# Exploring an antibody interface with PaaJ

The target was phenylacetate-CoA oxygenase subunit PaaJ from Actinomycetes.

Target sequence: MVNALYDVVAAVKDPELPVITIAELGVLRGVSTQDGHVTVTITPTYSGCPAMDAIKSDIERALAKVGHTDVEVVTKLSPAWSTDMISESGRAALAKSGIAPPSAHDPACPQCASSKVMQISRYASTPCQSLWKCHGCAEPFNAVKTI

Starting antibody Fv, numbered sequentially along each chain: VH: EVQLQESGPSLVKPSQTLSLTCSVTGDSISHNEWSWIRKFPGNKLEYMGYIGIGDGTYYHPSLKSRISITRDTSKNQHYLQLSSVTTEDTATYYCANDNPEYWGEGTLVTVSA VL: DIVLTQSPATLSVTPGDSVSLSCRASQSVDNYLHWYQQKSHESPRLLIKYASRLASGIPSRFSGSGSGTDFTLSINSVETEDFGMYFCQQGGVDVATFGGGTKLEIK

Predicted structure:
């Protein structure tokens, strides 16, 4: 039943970026089972991330709904998370919701794909995002910063 | 039960590429991170690197120029390649899951002319 | 890299003795310190995870303590099956590293 448990945990959403799952974000590092004991390994996206307790609770609740209450959620710090760990489907989900995924270069506008963009602010609604303006469609948008 | 089994040559000549396979049964390799660890003569253990769920890799800095870890999900296998080997690469090589709990049996690889 | 220094290198004991094995990290690894046992011709076996948590299936005579830089594995009343190598491993800083090991042998 390890495949089924993985799918349950992998579907948990990030509370700070609810359009993306913890698997797509690269927060989920593994799910294993031994003698009915489920171990879920996660990693924080940055130092002092307050969402980790919420993610732990959501994982425990999701597994309890499918009959698993003997669950240990553990944290792995090495190697550290980076934006490169975001999956292609995670990047697509961000873009579909109007958030430009992280890039080594200036982001493309998530609305019209234009490369004619200008950063308005290094900080947007959260410290992990920057604010941009598209000169192709005149819309502002957030982009996830690289680390 | 998850089981891991290393396979590959037991003897490799200097300057060649060491290639090992880890075969995993009892779980899909796409559900965990998988690592390679080696044990030198004299009982020194070295974490070599891993491959993650999204195919991202992380390598020990001393090995990064000559190590490659890859996987084939259709065969449920992951692979180690270590290029330009020397006698100092003689060791027992283990594959394992991350934060290692399940280890393969290990395979001794001797690098000798 | 984080250096883990294990001491002593060898510990000779009689079955029934209680022993402590030391692991010291070159900088803090918080509680991300794990202990493994490796007997001759076997793969490593996880004993203690996160400094003090007993792994599944491990006898309660094993225990771990410490945080930061100083860690101890304790074996209460050593049994004959306990002889072998013991390694600590950190996963809190940079790439994972292992200690040099302590050999537990019969006196």
């Amino acid at each position: 039943m390890v495949n089924a448990l993985y799918d349950v945990v992998a579907a948990v959403k990030d509370p700070e970026l609810p359009v993306i799952t913890i698997a797509e974000l690269g927060v989920l590092r593994g799910v294993s089972t031994q003698d009915g004991h489920v171990t879920v390994t996660i990693t924080p996206t940055y130092s002092g991330c307050p969402a980790m307790d919420a993610i732990k609770s959501d994982i425990e609740r999701a597994l309890a709904k499918v009959g698993h209450t003997d669950v240990e959620v553990v944290t792995k710090l090495s190697p550290a998370w980076s934006t490169d760990m975001i999956s292609e489907s995670g990047r697509a989900a961000l873009a579909k919701s109007g958030i430009a995924p992280p890039s080594a270069h200036d982001p493309a506008c998530p609305q019209c794909a234009s490369s004619k963009v200008m950063q308005i602010s290094r900080y947007a609604s959260t410290p992990c995002q920057s604010l941009w303006k598209c000169h192709g469609c005149a819309e502002p948008f957030n982009a996830v910063k690289t680390i | 039960e998850v089981q891991l089994q290393e396979s590959g040559p037991s003897l490799v000549k200097p300057s060649q590429t060491l290639s090992l396979t880890c075969s995993v049964t009892g779980d899909s390799i796409s559900h965990n991170e998988w690592s390679w660890i080696r044990k030198f003569p004299g009982n020194k253990l070295e974490y070599m690197g891993y491959i993650g769920i999204g195919d991202g890799t992380y390598y020990h800095p001393s090995l990064k120029s000559r190590i490659s870890i890859t996987r084939d999900t259709s065969k449920n296998q992951h692979y180690l390649q270590l290029s330009s080997v020397t006698t100092e690469d003689t060791a027992t090589y283990y594959c394992a899951n991350d934060n290692p709990e399940y280890w393969g049996e290990g395979t001794l690889v001797t690098v000798s002319a | 890299d984080i250096v883990l220094t294990q001491s002593p290198a060898t510990l000779s004991v009689t079955p029934g003795d209680s022993v402590s094995l030391s692991c010291r990290a070159s900088q803090s690894v918080d509680n991300y310190l794990h202990w493994y046992q490796q007997k001759s011709h076997e793969s490593p076996r996880l004993l203690i995870k996160y400094a003090s948590r007993l792994a599944s299936g491990i006898p309660s005579r094993f225990s771990g303590s410490g945080s930061g830089t100083d860690f101890t594995l304790s074996i209460n009343s050593v049994e004959t099956e306990d002889f072998g190598m013991y390694f600590c491993q950190q996963g809190g800083v940079d790439v994972a590293t292992f200690g040099g090991g302590t050999k537990l042998e019969i006196k």

All structures and outcomes here are computational predictions, and none has been tested experimentally.

## The heavy-chain CDR1 and CDR2 loops

The first variant put threonine in place of heavy-chain Asn32, which hydrogen-bonded to the backbone of target Val31. It was predicted to bind far worse than the starting design, which remained the reference. No reliable binding pose emerged. Threonine is shorter than asparagine and may have failed to reach that backbone, with nothing to compensate.

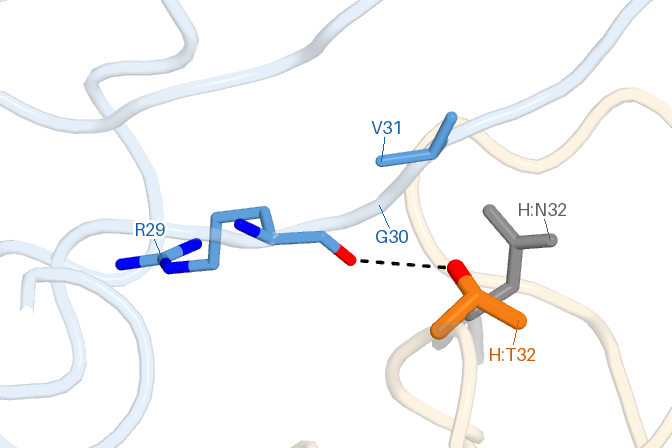
Threonine in place of heavy-chain Asn32 near target Arg29, Gly30 and Val31, with the old side chain gray, the new one orange and the target blue. Throughout, dashed lines are the polar contacts of just the one model drawn; the text goes by what most predictions agree on, which may be fewer bonds.

The next variant paired threonine in place of heavy-chain Asn32 with leucine in place of heavy-chain Gly52, which had no consistent target contact. Together they were predicted to boost binding, and this became the reference. Thr32 only grazed target Arg29 and Gly30, but Leu52 settled against target Met85, and heavy-chain Glu33 gained a backbone-to-backbone hydrogen bond with target Arg29. Leucine alone separated this variant from the previous one, so its hydrophobic contact plausibly explained the recovery. Whether the threonine contributed was unknown.

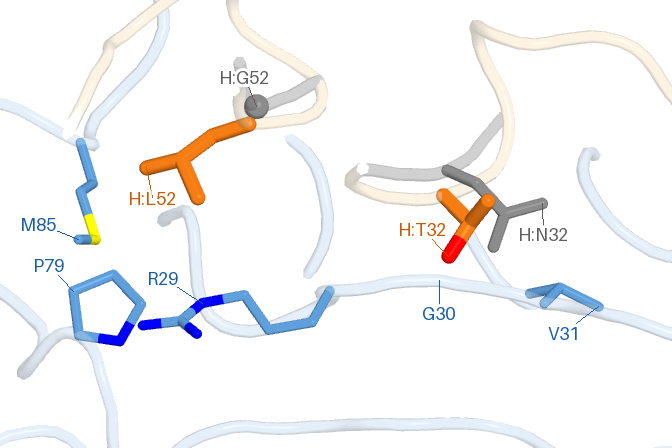
Threonine in place of heavy-chain Asn32 and leucine in place of heavy-chain Gly52, with target Arg29, Gly30, Val31, Pro79 and Met85.

Isoleucine in place of heavy-chain Ser30 followed, at a position that just brushed Tyr6 in a target helix. This variant was predicted to bind worse and was dropped. Ile30 did lie against Tyr6, but the antibody shifted: light-chain Lys49 and Arg53 lost their salt bridges to target Glu72, and light-chain Tyr50 left target Val74. A closer fit at one end of the interface apparently cost more at the other.

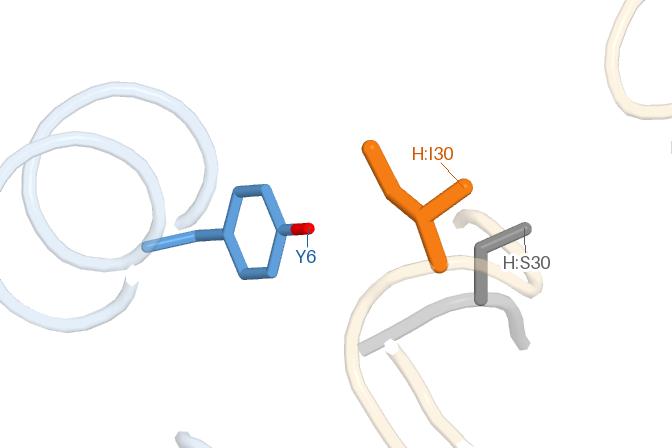
Isoleucine in place of heavy-chain Ser30, beside target Tyr6.

## The light-chain CDR3 loop and heavy-chain positions

The fourth variant had threonine in place of heavy-chain Ser30, aspartate in place of heavy-chain Glu33 and aspartate in place of light-chain Gly91. Besides its backbone bond, Glu33 formed salt bridges with target Arg29 and Lys76, while Gly91 lightly touched target Leu77 and Ser78. The combination was predicted to diminish binding sharply, leaving the reference unchanged. It yielded no dependable pose. Aspartate keeps glutamate's charge but is one carbon shorter, so the salt bridges may have been out of reach, though the other mutations could also have been responsible.

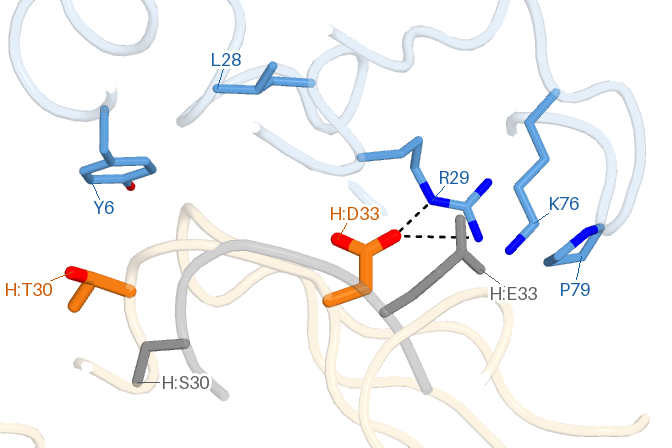
Aspartate in place of heavy-chain Glu33 and threonine in place of heavy-chain Ser30, with target Tyr6, Leu28, Arg29, Lys76 and Pro79.

Another variant revisited the two lightly touching positions, with asparagine in place of heavy-chain Ser30 and leucine in place of light-chain Gly91. It was predicted to bind worse and was set aside. Asn30 skimmed target Asn3, while Leu91 rested against target Lys76 and made a backbone hydrogen bond with target Ser78. However, light-chain Lys49 lost target Glu72, and light-chain Tyr50 lost both target Val74 and its bond to the Thr75 backbone. Either larger side chain could have eased the light chain away from that strand.

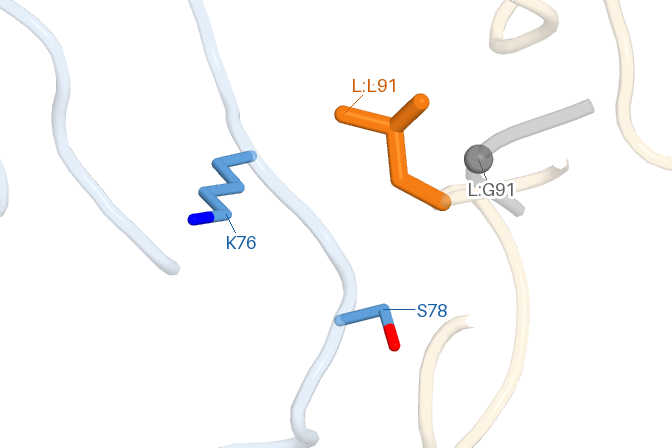
Leucine in place of light-chain Gly91, with target Lys76 and Ser78.

Leucine in place of light-chain Gly91 then appeared alongside phenylalanine in place of heavy-chain Tyr58, whose ring lay against target Pro79. Predicted binding was far worse, and neither mutation was kept. With no trustworthy pose, contacts offered no explanation. Phenylalanine removes only a hydroxyl, whereas leucine adds bulk where there was no side chain, but their effects could not be separated.

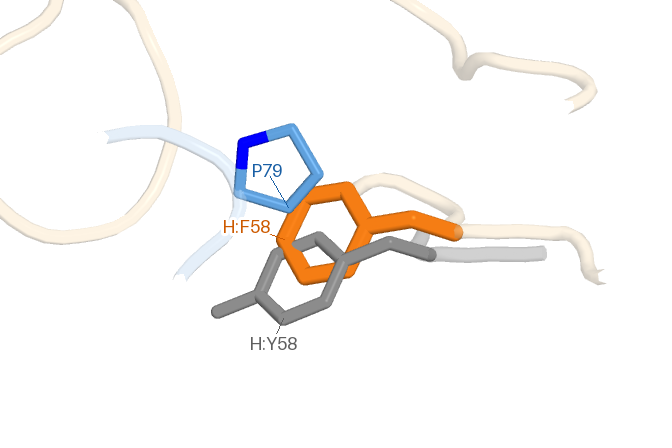
Phenylalanine in place of heavy-chain Tyr58, beside target Pro79.

## The heavy-chain CDR3 loop and the target's Pro79 loop

Next came leucine in place of heavy-chain Asp98. This residue had formed a salt bridge with target Lys76 in the starting design, but in the reference it hydrogen-bonded to that lysine through its backbone. The mutation was predicted to boost binding and was carried into a new reference. Leu98 nestled against target Arg29 and Thr41. Burying a carboxylate without a charged partner is costly, and leucine probably made better use of the nonpolar parts of those side chains.

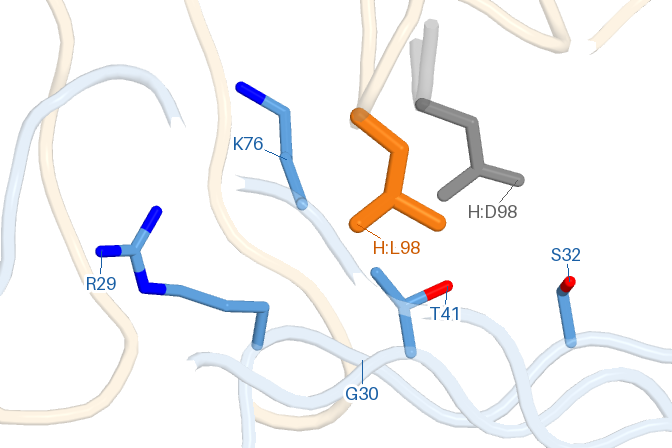
Leucine in place of heavy-chain Asp98, with target Arg29, Gly30, Ser32, Thr41 and Lys76.

The eighth variant combined threonine in place of heavy-chain Ser30, valine in place of heavy-chain Tyr58 and proline in place of light-chain Val95. The old residues respectively brushed target Tyr6, leaned on Pro79 and grazed Ser78. It was predicted to bind better, and all three mutations entered the reference. Each new residue kept much the same contact. The visible change was at light-chain Asp94, which traded its backbone hydrogen bond to target Ser78 for a side-chain one and drew close to Ser78 and Pro79. Proline restricts the backbone and may have positioned its neighbor, but no mutation could be credited individually.

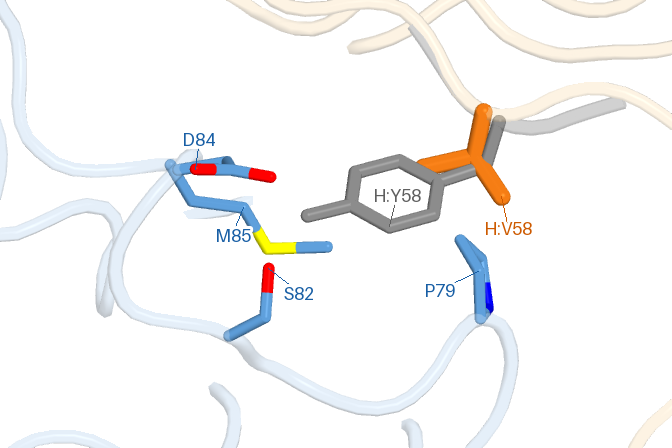
Valine in place of heavy-chain Tyr58, with target Pro79, Ser82, Asp84 and Met85.

## The target's first helix and the wider interface

Phenylalanine in place of heavy-chain His31 altered a residue that sat against target Val2, Asn3 and Tyr6, hydrogen-bonded to Asn3, and paired its backbone with that of target Val31. The variant was predicted to bind far worse and was discarded. Phe31 preserved the packing and the backbone bond, but not the bond to Asn3. The pose moved, and heavy-chain Glu33 lost its backbone bond to target Arg29. Histidine's polar ring seemed to fix the loop's position in a way that a purely hydrocarbon ring could not.

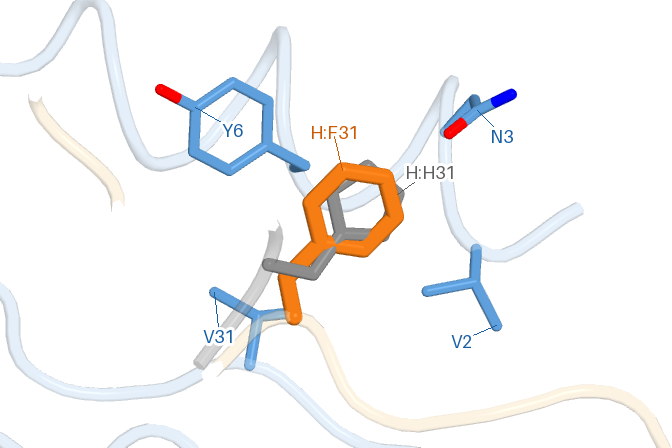
Phenylalanine in place of heavy-chain His31, with target Val2, Asn3, Tyr6 and Val31.

The tenth variant carried alanine in place of heavy-chain Ser28, aspartate in place of heavy-chain Glu101 and aspartate in place of light-chain Ser56. On the target, Ser28 had skimmed Asn3, Glu101 had hydrogen-bonded to Ser32, and Ser56 had rested on Gln34. These mutations were predicted to diminish binding greatly, so the reference stood. None of the replacements held a stable contact, and the antibody shifted. Shortening Glu101 may have broken its bond, and the new charge at light-chain position 56 may have preferred solvent.

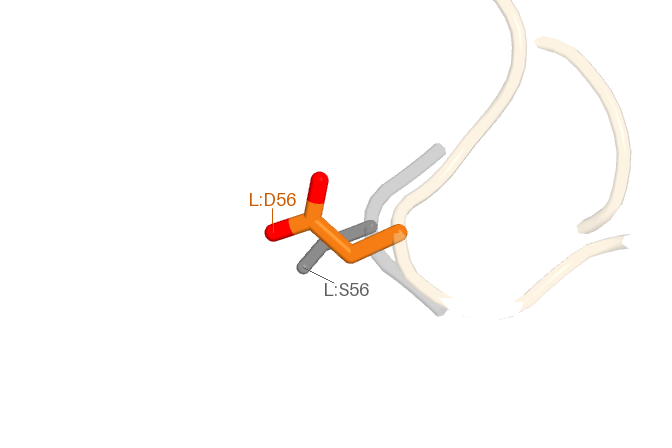
Aspartate in place of light-chain Ser56, with the reference superimposed on the variant's pose and no target residue near enough to draw.

Asparagine in place of heavy-chain Gly54, which lacked a regular contact, came with tyrosine in place of light-chain Ala96, which just reached target Ser78. The pair was predicted to bind worse and was not retained. Asn54 brushed target Asp84 and Met85, while Tyr96 hydrogen-bonded to target Lys76 and the Ser78 backbone. Meanwhile, heavy-chain Glu33 lost its packing against Lys76 and its backbone bond to target Arg29. The tyrosine may have competed with Glu33 for space around the lysine, although it was never tested alone.

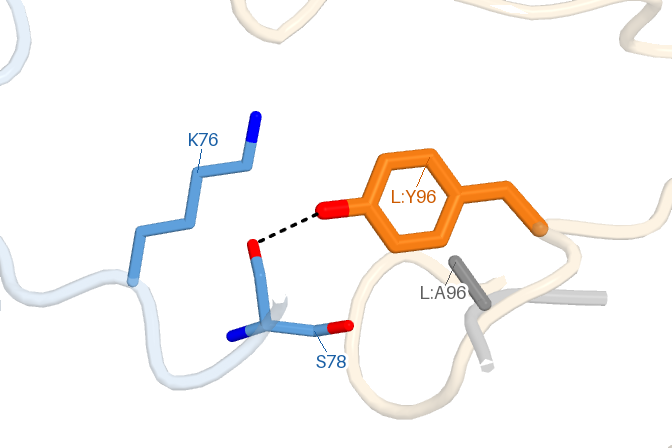
Tyrosine in place of light-chain Ala96, with target Lys76 and Ser78.

Another variant placed phenylalanine in place of heavy-chain Tyr50, threonine in place of light-chain Tyr50 and leucine in place of light-chain Gly91. The heavy-chain tyrosine had touched target Pro79, the light-chain one had covered target Val74 and Thr75 and bonded to the latter's backbone, and the glycine had grazed target Leu77 and Ser78. Far worse binding was predicted, and the reference was kept. In the displaced pose, Phe50 met target Pro79 and Met85, and Leu91 reached Ser78 and Pro79. Thr50 had no lasting contact, and heavy-chain His31 came away from target Asn3 and Tyr6. Threonine was probably too short to stand in for tyrosine, though the blame may have been shared.

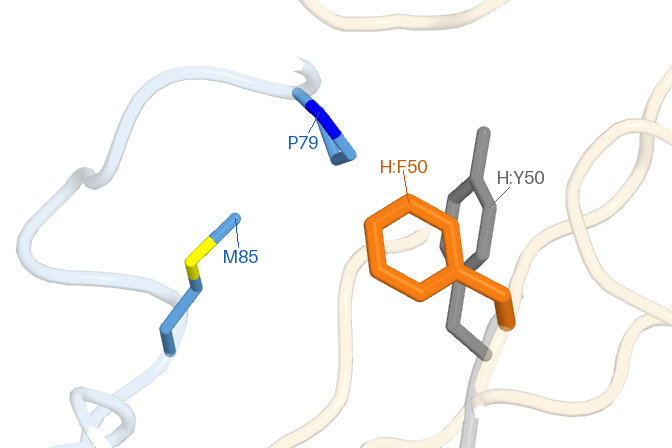
Phenylalanine in place of heavy-chain Tyr50 near target Pro79 and Met85, with the reference superimposed on the variant's pose.

## Around target Arg29 and Lys76

Arginine in place of heavy-chain His31 and glutamine in place of heavy-chain Glu33 changed both the contact with the target's first helix and the salt-bridge partner of target Arg29 and Lys76. This variant was predicted to bind much worse and was dropped. No convincing pose was found. Glutamine lacks the charge for salt bridges, and arginine is longer and more flexible than histidine, so either could have unsettled the loop.

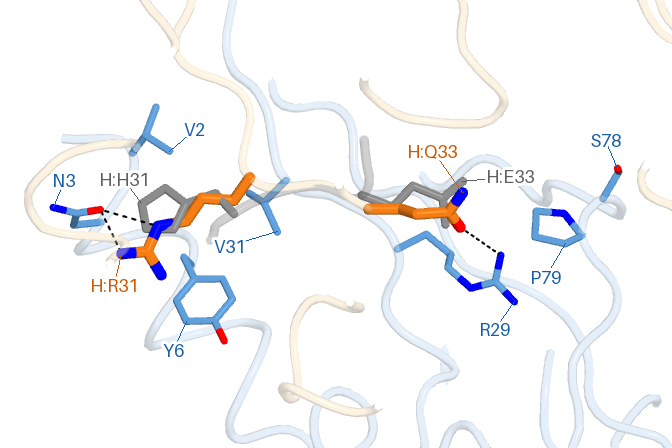
Arginine in place of heavy-chain His31 and glutamine in place of heavy-chain Glu33, with target residues including Asn3, Tyr6, Arg29 and Val31.

Arginine in place of heavy-chain Leu98, which lay against target Arg29 and Thr41, was combined with arginine in place of heavy-chain Asn99, which lightly touched target Lys76. The mutations were predicted to diminish binding and were not adopted. Arg98 sat near the positive charges of Arg29 and Lys76, Arg99 found no steady partner, and the pose changed. Repulsion between like charges was a likely contributor.

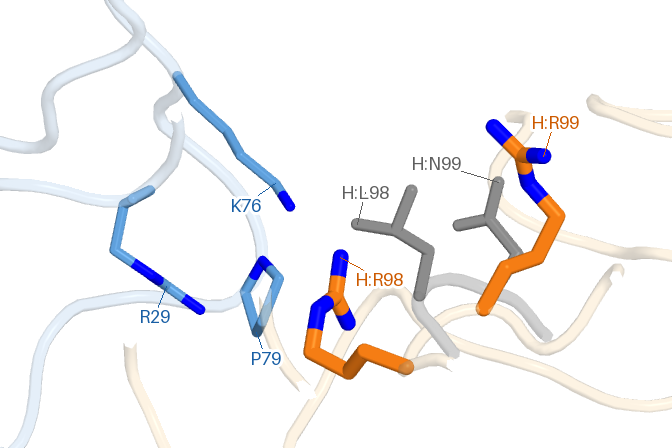
Arginine in place of both heavy-chain Leu98 and Asn99 near target Arg29, Lys76 and Pro79, with the reference superimposed on the variant's pose.

## What this target wants from a binder

The eighth variant was the best overall. It was predicted to bind far better than the starting design, with moderate confidence in the modelled interface. Its mutations gave heavy-chain Thr30, Thr32, Leu52, Val58 and Leu98, plus light-chain Pro95.

Final sequence: VH: EVQLQESGPSLVKPSQTLSLTCSVTGDSITHTEWSWIRKFPGNKLEYMGYILIGDGTVYHPSLKSRISITRDTSKNQHYLQLSSVTTEDTATYYCANLNPEYWGEGTLVTVSA VL: DIVLTQSPATLSVTPGDSVSLSCRASQSVDNYLHWYQQKSHESPRLLIKYASRLASGIPSRFSGSGSGTDFTLSINSVETEDFGMYFCQQGGVDPATFGGGTKLEIK

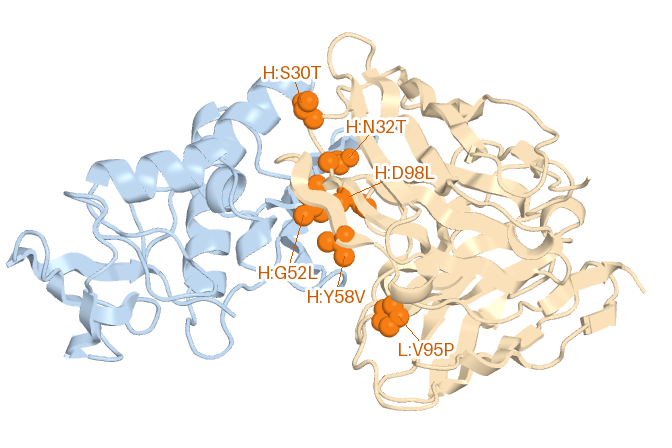
The final complex, with the target pale blue, the antibody pale orange and the mutated side chains as orange spheres.

On the heavy chain, the predictions favored a polar ring at position 31, where histidine met the target's first helix and bonded to Asn3, and a glutamate at 33 spanning target Arg29 and Lys76. They also favored hydrophobic leucines at 52, against target Met85, and at 98, against target Arg29 and Thr41. Valine at 58 sufficed beside target Pro79.

On the light chain, the preferred designs kept Tyr50 over target Val74 and Thr75, and positive charges at 49 and 53 facing target Glu72. In the best, Asp94 engaged the target loop from Ser78 to Ala80.

The predictions argued against isoleucine at heavy-chain 30, phenylalanine at heavy-chain 31 and added positive charge near target Arg29 and Lys76. Replacing light-chain Gly91 also accompanied worse predicted binding every time, though always with other mutations. Overall, they favored new contacts that left both chains' existing anchors in place.